Biochemist: The target is the cellobiose-specific IIB component of the PTS system from Bacillota.

Target sequence: MVRIIVCCSQGMSSSALMQKMRSYITNAGVDAEVKAATTSQIMSAEMDFDIVMLGPQIRFEKKKLQAAFPDKVIEVIPMQSYGRLDGEGVVKFGLRLLEEKKG

Starting antibody Fv, numbered sequentially along each chain: VH: EVQLVESGGGLVQPGGSLRLSCAASGFDIERYYMHWVRQAPGKGLEWVAYIDGYLGRTSYADSVKGRFTISADTSKNTAYLQMNSLRAEDTAVYYCARALDPSAPESGGAVLYTMGYWGQGTLVTVSS VL: DIQMTQSPSSLSASVGDRVTITCRASQSVRNQLAWYQQKPGKAPKLLIYSASYLQSGVPSRFSGSRSGTDFTLTISSLQPEDFATYYCQQLLYNPFTFGQGTKVEIK

Predicted structure:
Amino acid sequence: MVRIIVCCSQGMSSSALMQKMRSYITNAGVDAEVKAATTSQIMSAEMDFDIVMLGPQIRFEKKKLQAAFPDKVIEVIPMQSYGRLDGEGVVKFGLRLLEEKKG
Amino acid sequence: EVQLVESGGGLVQPGGSLRLSCAASGFDIERYYMHWVRQAPGKGLEWVAYIDGYLGRTSYADSVKGRFTISADTSKNTAYLQMNSLRAEDTAVYYCARALDPSAPESGGAVLYTMGYWGQGTLVTVSS
Amino acid sequence: DIQMTQSPSSLSASVGDRVTITCRASQSVRNQLAWYQQKPGKAPKLLIYSASYLQSGVPSRFSGSRSGTDFTLTISSLQPEDFATYYCQQLLYNPFTFGQGTKVEIK
């Protein structure tokens, strides 16, 4: 089960994108789950995750999070995917990055 | 305050090359999307390219893809547009623009691309 | 590419008039739309971002609205300094296309 965290500064846009991501996961039978979290919740290390997808508005958090979690995928959602609510594209992007990190 | 000064325009023959510079002051270009927009004489505005100063991600209009390259040098606080294989239809005033601050109020993320601050432009003429 | 169609191409108006300019996107661009003002020989100036948010320093007589794929720029009481060309731009899909412009002239 791949664990994806979506971290955005604005709840309405992140909620809509997450619904699209979850719909794709369910419909395509992808072995993944999506949760929302703040940067503080992620930094507290109380969550299990494989991937953090950052909203474009908080893209500057990438360096800090990657330094704290060097073995995890920390990446900024492409602005076009975020604005279009491309849930399928975001899930595929995250999974591809996770596969690339494994080698 | 925020200032953008374009330079490097001039007369060039078809097939030639030219590099435009956009010297920025009053902000760090690393924090913003930077754009090039052009306007042919007597015509409307045409978006050319952007670069995300932080992530380095770029995008180009189809009309310039493969011929133009946008880049940024954060140590000089300057964006560039390398223009190769120039054509007569590339004749235009070229504007550099900076996106809005990511903290500006809105939802949906458009603020990151929206061109809030513009330079005065530099003229490129492609003519035999 | 998203085509942005402005209407009208030009208009004549008097100081004090209410002016409305429309911009239609060829498909949904959500609220990812900006309006710019340009005077001859000058760079464009941002007026409205995200369809309806007023840029800092822009007079409150300017407003923007959205209905589906139709966007409207309104000047509630036209002033002498408002005679210019106005452009819309969509910012959702590459390339970030502009409308063809609307010239507002003195009647």
């Amino acid at each position: 089960m791949v664990r994806i965290i979506v971290c955005c500064s604005q709840g309405m846009s992140s909620s809509a994108l997450m619904q699209k991501m979850r719909s794709y996961i369910t419909n395509a039978g992808v072995d993944a789950e999506v949760k929302a979290a703040t940067t503080s919740q992620i930094m507290s290390a109380e969550m299990d995750f494989d991937i953090v997808m950052l909203g474009p508005q908080i893209r500057f958090e990438k360096k800090k999070l990657q330094a704290a979690f060097p073995d995890k995928v920390i990446e900024v959602i492409p602005m076009q995917s975020y604005g279009r609510l491309d849930g399928e594209g975001v899930v595929k992007f995250g999974l591809r990055l996770l596969e690339e990190k494994k080698g | 305050e925020v200032q953008l000064v374009e330079s490097g325009g001039g007369l060039v023959q078809p097939g030639g090359s030219l590099r435009l510079s956009c010297a920025a002051s009053g902000f760090d270009i690393e924090r913003y999307y930077m754009h090039w927009v052009r306007q042919a004489p007597g015509k409307g505005l045409e978006w050319v390219a952007y670069i995300d100063g932080y992530l380095g991600r770029t995008s180009y209009a189809d009309s310039v893809k493969g011929r133009f390259t946008i880049s940024a040098d954060t140590s000089k606080n300057t964006a560039y547009l390398q223009m190769n294989s120039l054509r007569a239809e590339d004749t235009a005033v070229y504007y550099c623009a900076r996106a809005l601050d990511p903290s500006a109020p809105e939802s949906g993320g458009a603020v990151l691309y929206t061109m809030g601050y513009w330079g005065q432009g530099t003229l490129v003429t492609v003519s035999s | 590419d998203i085509q942005m169609t402005q209407s009208p191409s030009s208009l004549s108006a008097s100081v004090g008039d209410r002016v409305t300019i429309t911009c239609r996107a060829s498909q949904s661009v959500r609220n990812q739309l900006a309006w710019y003002q340009q005077k001859p020989g000058k760079a464009p100036k941002l007026l409205i971002y995200s369809a309806s948010y007023l840029q800092s320093g822009v007079p409150s007589r300017f407003s923007g609205s959205r209905s589906g794929t139709d966007f409207t720029l309104t000047i509630s009481s036209l002033q002498p300094e408002d005679f210019a060309t106005y452009y819309c731009q969509q910012l959702l899909y590459n390339p970030f296309t502009f409308g063809q412009g609307t010239k507002v002239e003195i009647k």

Structural biologist: All the structures and binding changes here come from a model's predictions for each variant, not from measurements.

Biochemist: The first round combines heavy-chain Y33W and L112W with light-chain L92Y and Y93I. What happens?

Structural biologist: The variant is predicted to bind worse. In the starting design, heavy-chain Y33 rests against target R59, heavy-chain L112 against target P56, Q57 and M79, and both light-chain residues against target R84. Larger rings may crowd these sites, but the variant cannot be placed reliably, and no single mutation can be blamed.

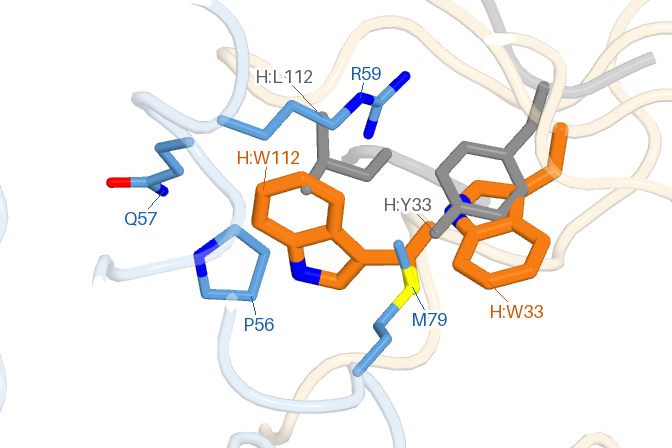
Heavy-chain L112W and Y33W near target P56, Q57, R59 and M79, with old side chains gray, new ones orange and target residues blue. Here and below, any dashes link polar atoms that lie close in one sampled model; the discussion ignores those that don't recur across predictions.

Biochemist: What about heavy-chain Y33E, G109N and L112I with light-chain R30Q?

Structural biologist: That set is computed to be unfavorable, with no dependable bound structure. Besides altering heavy-chain Y33 and L112, it replaces a glycine that grazes target Q57 and M79, and an arginine that hydrogen-bonds to the backbone of target G83. Their effects cannot be separated.

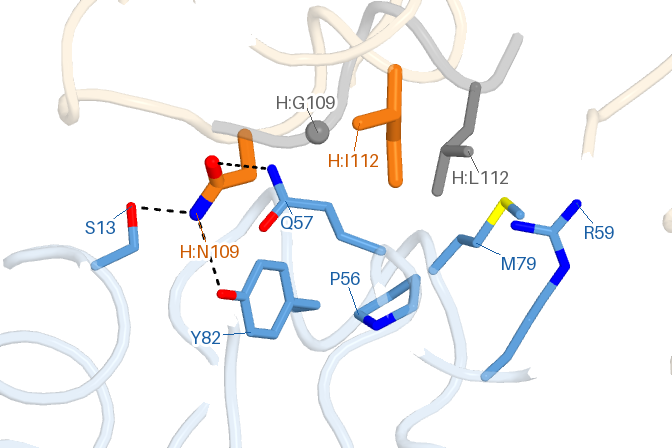
Heavy-chain L112I and G109N near target P56, Q57, R59 and M79.

Biochemist: And heavy-chain R57W alone, in CDR-H2?

Structural biologist: The modelled interface is about as good as before. The arginine forms a salt bridge with target E75 and a hydrogen bond to the target V76 backbone, whereas tryptophan lies against target V76 and P78. Elsewhere, light-chain N94 gains a hydrogen bond to target Q80, and heavy-chain Y33 leaves target R59. Gains and losses seem to cancel, and the parent stays.

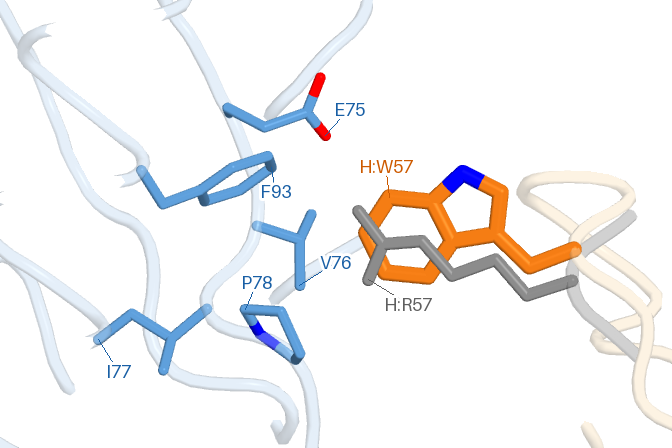
Heavy-chain R57W beside target E75, V76 and P78.

Biochemist: What does heavy-chain G108M do in CDR-H3?

Structural biologist: It makes little predicted difference. The glycine only skims target S13 and Q57, and methionine finds no lasting partner, although heavy-chain E106 now meets target Q10. The mutation is not kept.

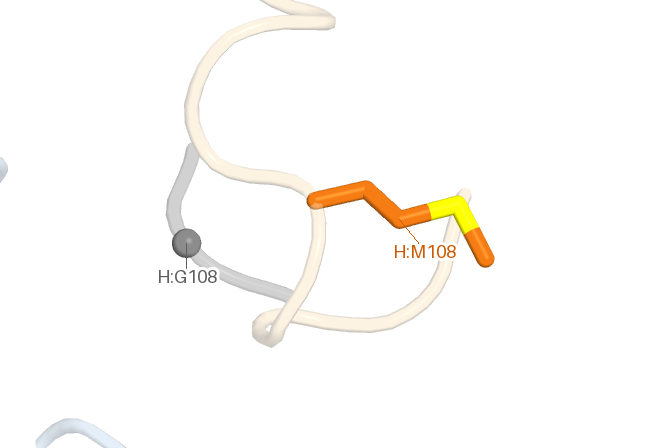
Heavy-chain G108M, with the old binder laid onto the new pose and no target residue close enough to draw.

Biochemist: Next come heavy-chain R57I, S107F and G108W with light-chain R30L.

Structural biologist: The calculation disfavors them and leaves the binding mode uncertain. Both arginines give up their polar bonding groups, while large rings replace small residues at the fringe, near target Q10, S13 and Q57. Either change could contribute.

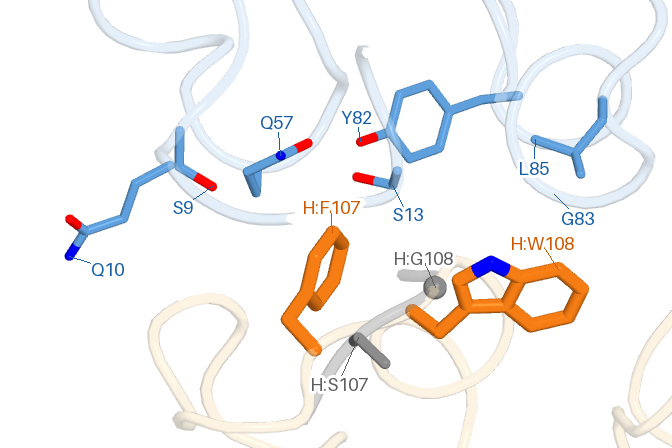
Heavy-chain G108W and S107F near target Q10, S13 and Q57.

Biochemist: How does heavy-chain Y33E fare by itself?

Structural biologist: It is predicted to bind worse, with no trustworthy placement. Glutamate might seem a natural partner for target R59, but that arginine already pairs with heavy-chain D52. Losing the tyrosine's broad face, or adding another acid nearby, may be the cost.

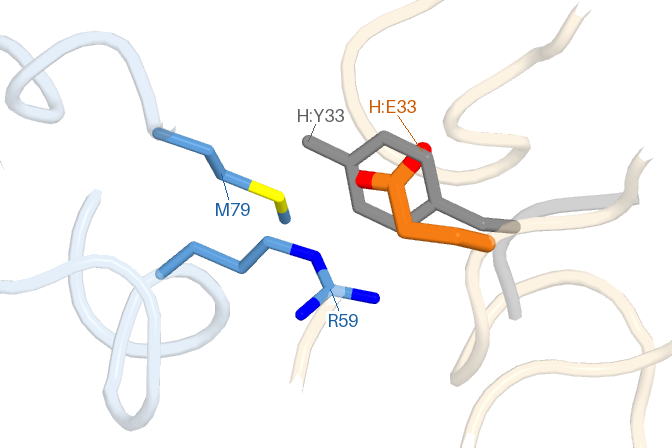
Heavy-chain Y33E beside target R59 and M79.

Biochemist: And heavy-chain L55I, in CDR-H2?

Structural biologist: The modelled interface deteriorates. Leucine sits against target R59 and V76. Isoleucine is equally large but branches closer to the backbone, which may suit this loop poorly. Without a reliable structure for the variant, that remains an inference.

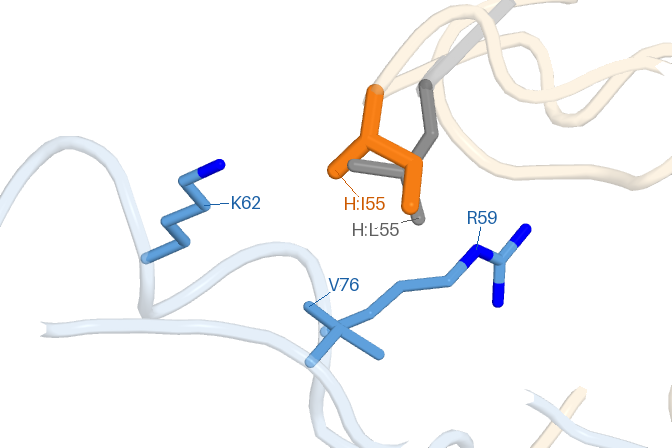
Heavy-chain L55I among target R59, K62 and V76.

Biochemist: Still on the starting design, what about heavy-chain Y113L?

Structural biologist: It is predicted to bind far better and becomes the parent. This CDR-H3 tyrosine contacts target M79 and hydrogen-bonds to target Q80; leucine keeps only the methionine contact. The contacts alone do not explain the gain, though a smaller nonpolar side chain may let the surfaces settle together more easily.

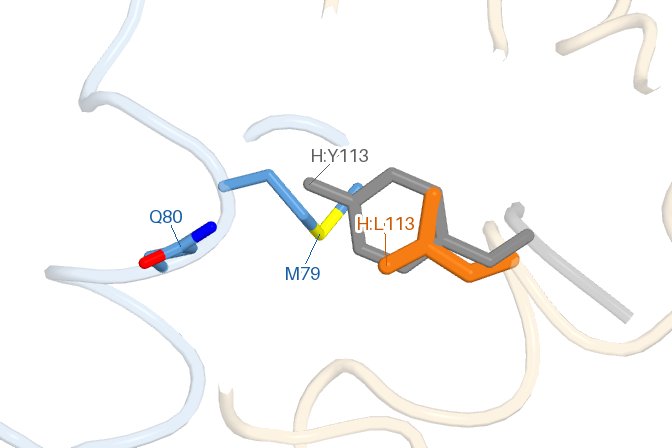
Heavy-chain Y113L beside target M79 and Q80.

Biochemist: With that in place, what does heavy-chain P102D do?

Structural biologist: The modelled interface improves, so it is carried forward. In the parent, this CDR-H3 proline only brushes target Q57 and R59, while aspartate makes firmer contact with that glutamine. A polar side chain plausibly suits the spot, and removing proline may free the loop. No salt bridge appears.

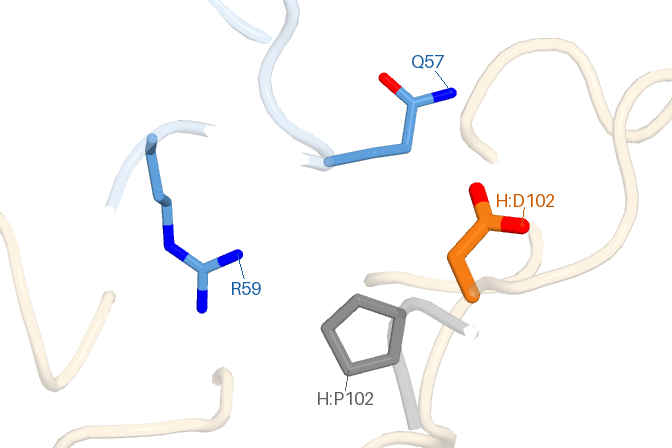
Heavy-chain P102D near target Q57 and R59.

Biochemist: What follows from heavy-chain D52Q, in CDR-H2?

Structural biologist: Predicted binding is far worse, and the antibody has no convincing placement. The aspartate lies against target R59 and forms a salt bridge with it. Glutamine is longer and neutral, so the lost charge pairing is the likeliest cause.

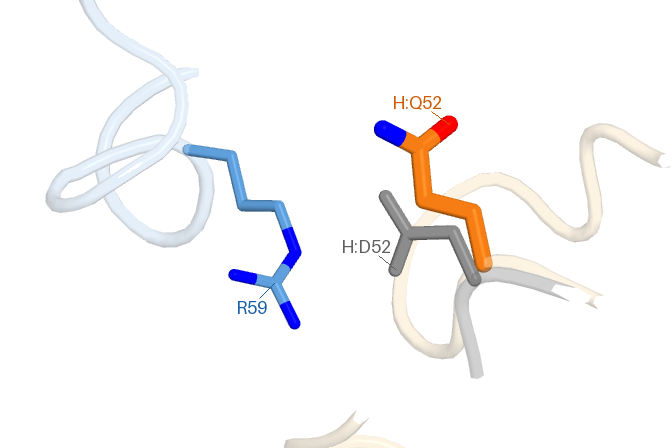
Heavy-chain D52Q beside target R59, with the variant laid onto the earlier design's pose.

Biochemist: How does heavy-chain R57W do on the present parent?

Structural biologist: Here it is computed to be unfavorable. Tryptophan again covers target V76 and P78, sacrificing the salt bridge to target E75 and the backbone hydrogen bond. This time the arginine already leans on target V76, and nothing is gained elsewhere, which may explain why a previously neutral exchange now has a cost.

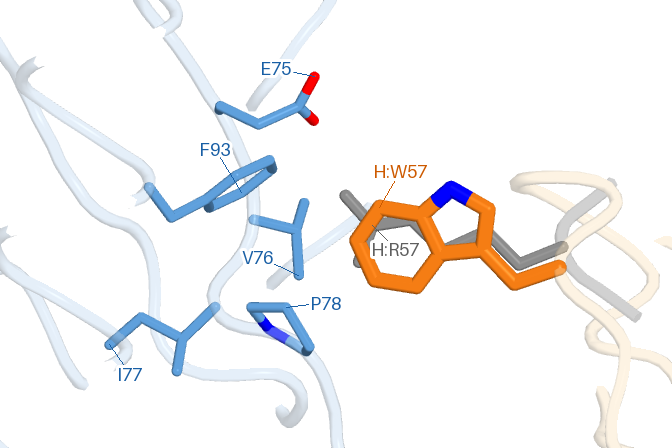
Heavy-chain R57W near target E75, V76 and P78.

Biochemist: Take heavy-chain R31K and L112M with light-chain Q32R and Y93F.

Structural biologist: Together they are predicted to bind worse. Heavy-chain K31 retains the backbone hydrogen bond to target R59 but loses the contact with target F60. Heavy-chain M112 and light-chain F93 keep their predecessors' partners, and light-chain R32 hardly reaches target G83. The phenylalanine contact is the visible loss, but no variant isolates it.

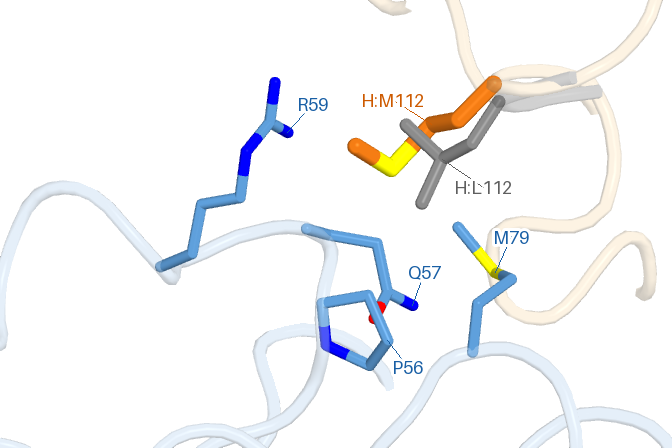
Heavy-chain L112M near target P56, Q57 and M79.

Biochemist: What about heavy-chain G109I, in CDR-H3?

Structural biologist: The calculation is essentially indifferent, so the parent stays. Glycine skims target M79 and Y82, while isoleucine nestles against target P56, M79, Y82 and G83. That largely nonpolar patch looks suitable, and the contacts do not explain why filling it brings no gain.

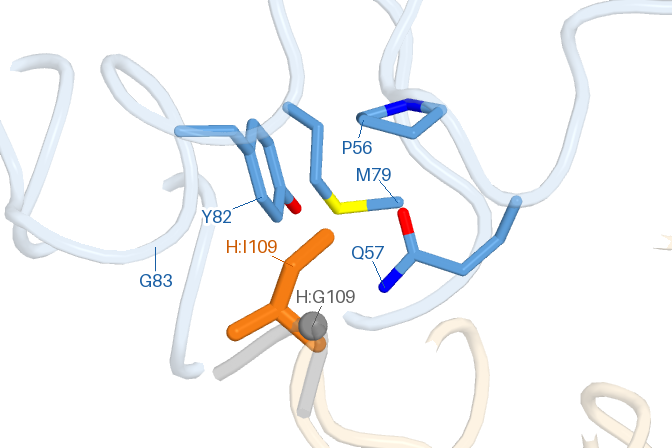
Heavy-chain G109I among target P56, M79, Y82 and G83.

Biochemist: And heavy-chain Y32L, in CDR-H1?

Structural biologist: It is disfavored by the calculation. Both side chains only graze target R59, so direct contacts offer no explanation. The tyrosine may help support the loop.

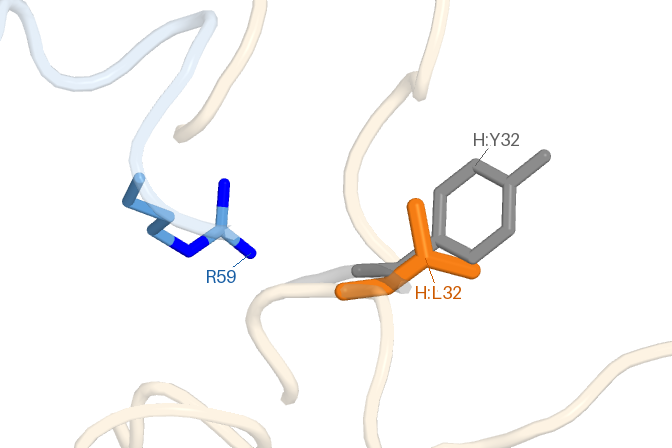
Heavy-chain Y32L near target R59.

Biochemist: Now heavy-chain G108P and G109I with light-chain Q32F and F96L?

Structural biologist: The modelled interface improves, and this becomes the parent. Heavy-chain I109 lies against target P56, Q57, M79 and Y82. Light-chain F32 covers target M79 and G83, where glutamine had no steady partner. Heavy-chain P108 makes no lasting contact, and light-chain L96 just brushes target Q80.

That target glutamine also gains hydrogen bonds from heavy-chain Y50 and the light-chain L91 backbone, plus contact with heavy-chain L113. Meanwhile, heavy-chain Y33 leaves target M79, and heavy-chain D102 and L112 leave target Q57. Better nonpolar coverage may help, but heavy-chain G109I was neutral alone, so the credit belongs to the combination.

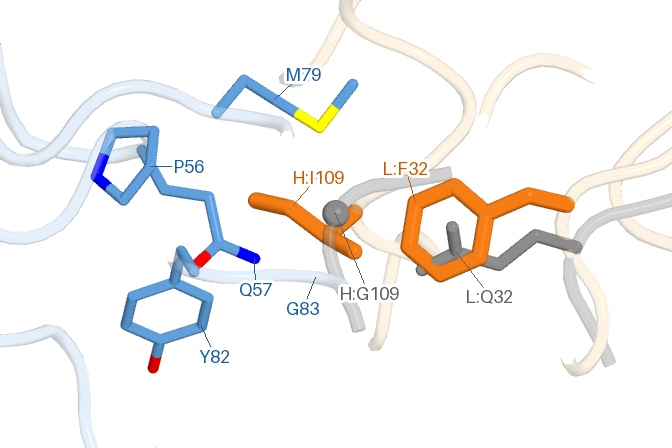
Heavy-chain G109I and light-chain Q32F around target P56, Q57, M79, Y82 and G83.

Biochemist: What does light-chain L92H do in CDR-L3?

Structural biologist: It is predicted to bind far worse. Leucine rests on target G83 and R84, and its backbone hydrogen-bonds to that arginine. Histidine touches only the arginine, without the bond. Heavy-chain Y50 and L113 also lose target Q80, and light-chain R30 loses target L85, despite some new contacts elsewhere. The polar ring seems to fit poorly and shift the wider interface.

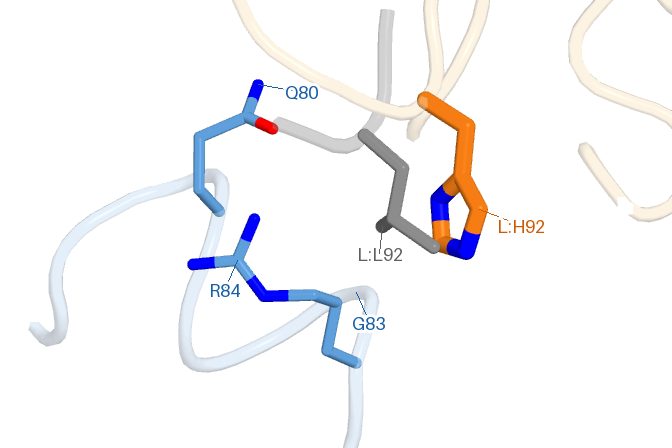
Light-chain L92H near target Q80, G83 and R84.

Biochemist: How about heavy-chain I109F?

Structural biologist: The modelled interface deteriorates. Phenylalanine trades target P56 for G83, and heavy-chain L112 regains target Q57. However, light-chain F32 loses target M79, and heavy-chain Y50 loses its hydrogen bond to target Q80. The ring may be too bulky to share this patch with its neighbors.

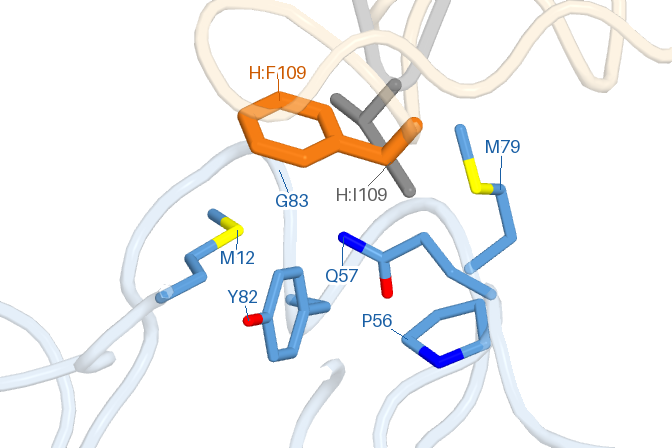
Heavy-chain I109F among target P56, Q57, M79, Y82 and G83.

Biochemist: And light-chain F32Y, in CDR-L1?

Structural biologist: That is computed to be unfavorable. Tyrosine keeps target G83 but loses target M79, and the backbone hydrogen bond from light-chain L92 to target R84 disappears. The added hydroxyl probably displaces the ring from its nonpolar seat.

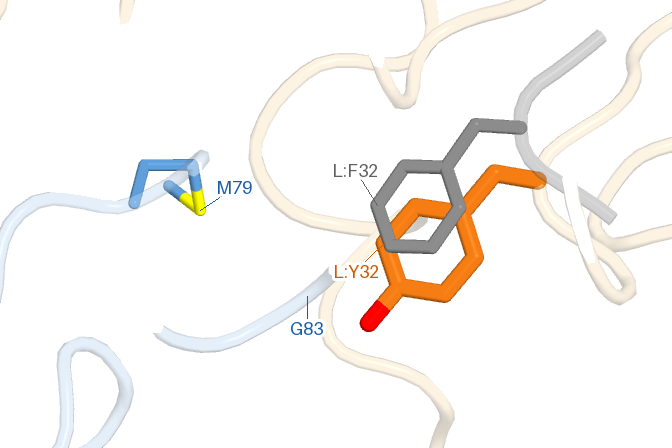
Light-chain F32Y beside target M79 and G83.

Biochemist: Which design comes out best overall?

Structural biologist: The one carrying heavy-chain P102D, G108P, G109I and Y113L with light-chain Q32F and F96L. It is predicted to bind far better than the starting design, with a confidently modelled interface.

Final sequence: VH: EVQLVESGGGLVQPGGSLRLSCAASGFDIERYYMHWVRQAPGKGLEWVAYIDGYLGRTSYADSVKGRFTISADTSKNTAYLQMNSLRAEDTAVYYCARALDDSAPESPIAVLLTMGYWGQGTLVTVSS VL: DIQMTQSPSSLSASVGDRVTITCRASQSVRNFLAWYQQKPGKAPKLLIYSASYLQSGVPSRFSGSRSGTDFTLTISSLQPEDFATYYCQQLLYNPLTFGQGTKVEIK

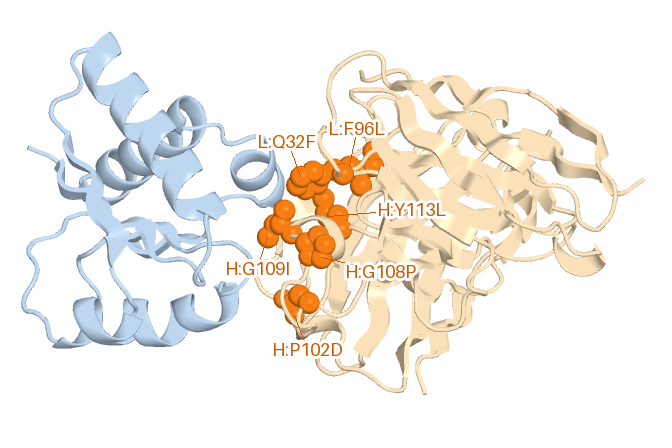
The whole final complex, with the target pale blue, the binder pale orange and side chains that differ from the start as orange spheres.

Biochemist: So what does this target want from a binder?

Structural biologist: The predictions favor charge pairing on one side: aspartate at heavy-chain 52 for target R59, and arginine at heavy-chain 57 for target E75 and the V76 backbone. Heavy-chain R31, Y54 and L55 surround that region, covering target R59, F60 and V76.

Around target M79, they favor nonpolar side chains of the appropriate size: isoleucine at heavy-chain 109, leucine at heavy-chain 112 and 113, and phenylalanine at light-chain 32. Target Q80 takes hydrogen bonds from heavy-chain Y50, light-chain N94 and the light-chain L91 backbone, while light-chain R30, L92 and Y93 hold the stretch from target G83 to L85.

The calculation argues against neutralizing heavy-chain D52, putting polar rings at light-chain 32 or 92, or enlarging heavy-chain I109 to phenylalanine. It also disfavors heavy-chain Y32L, Y33E and L55I. Extra contact alone does not ensure a predicted gain, because each side chain must also fit with its neighbors.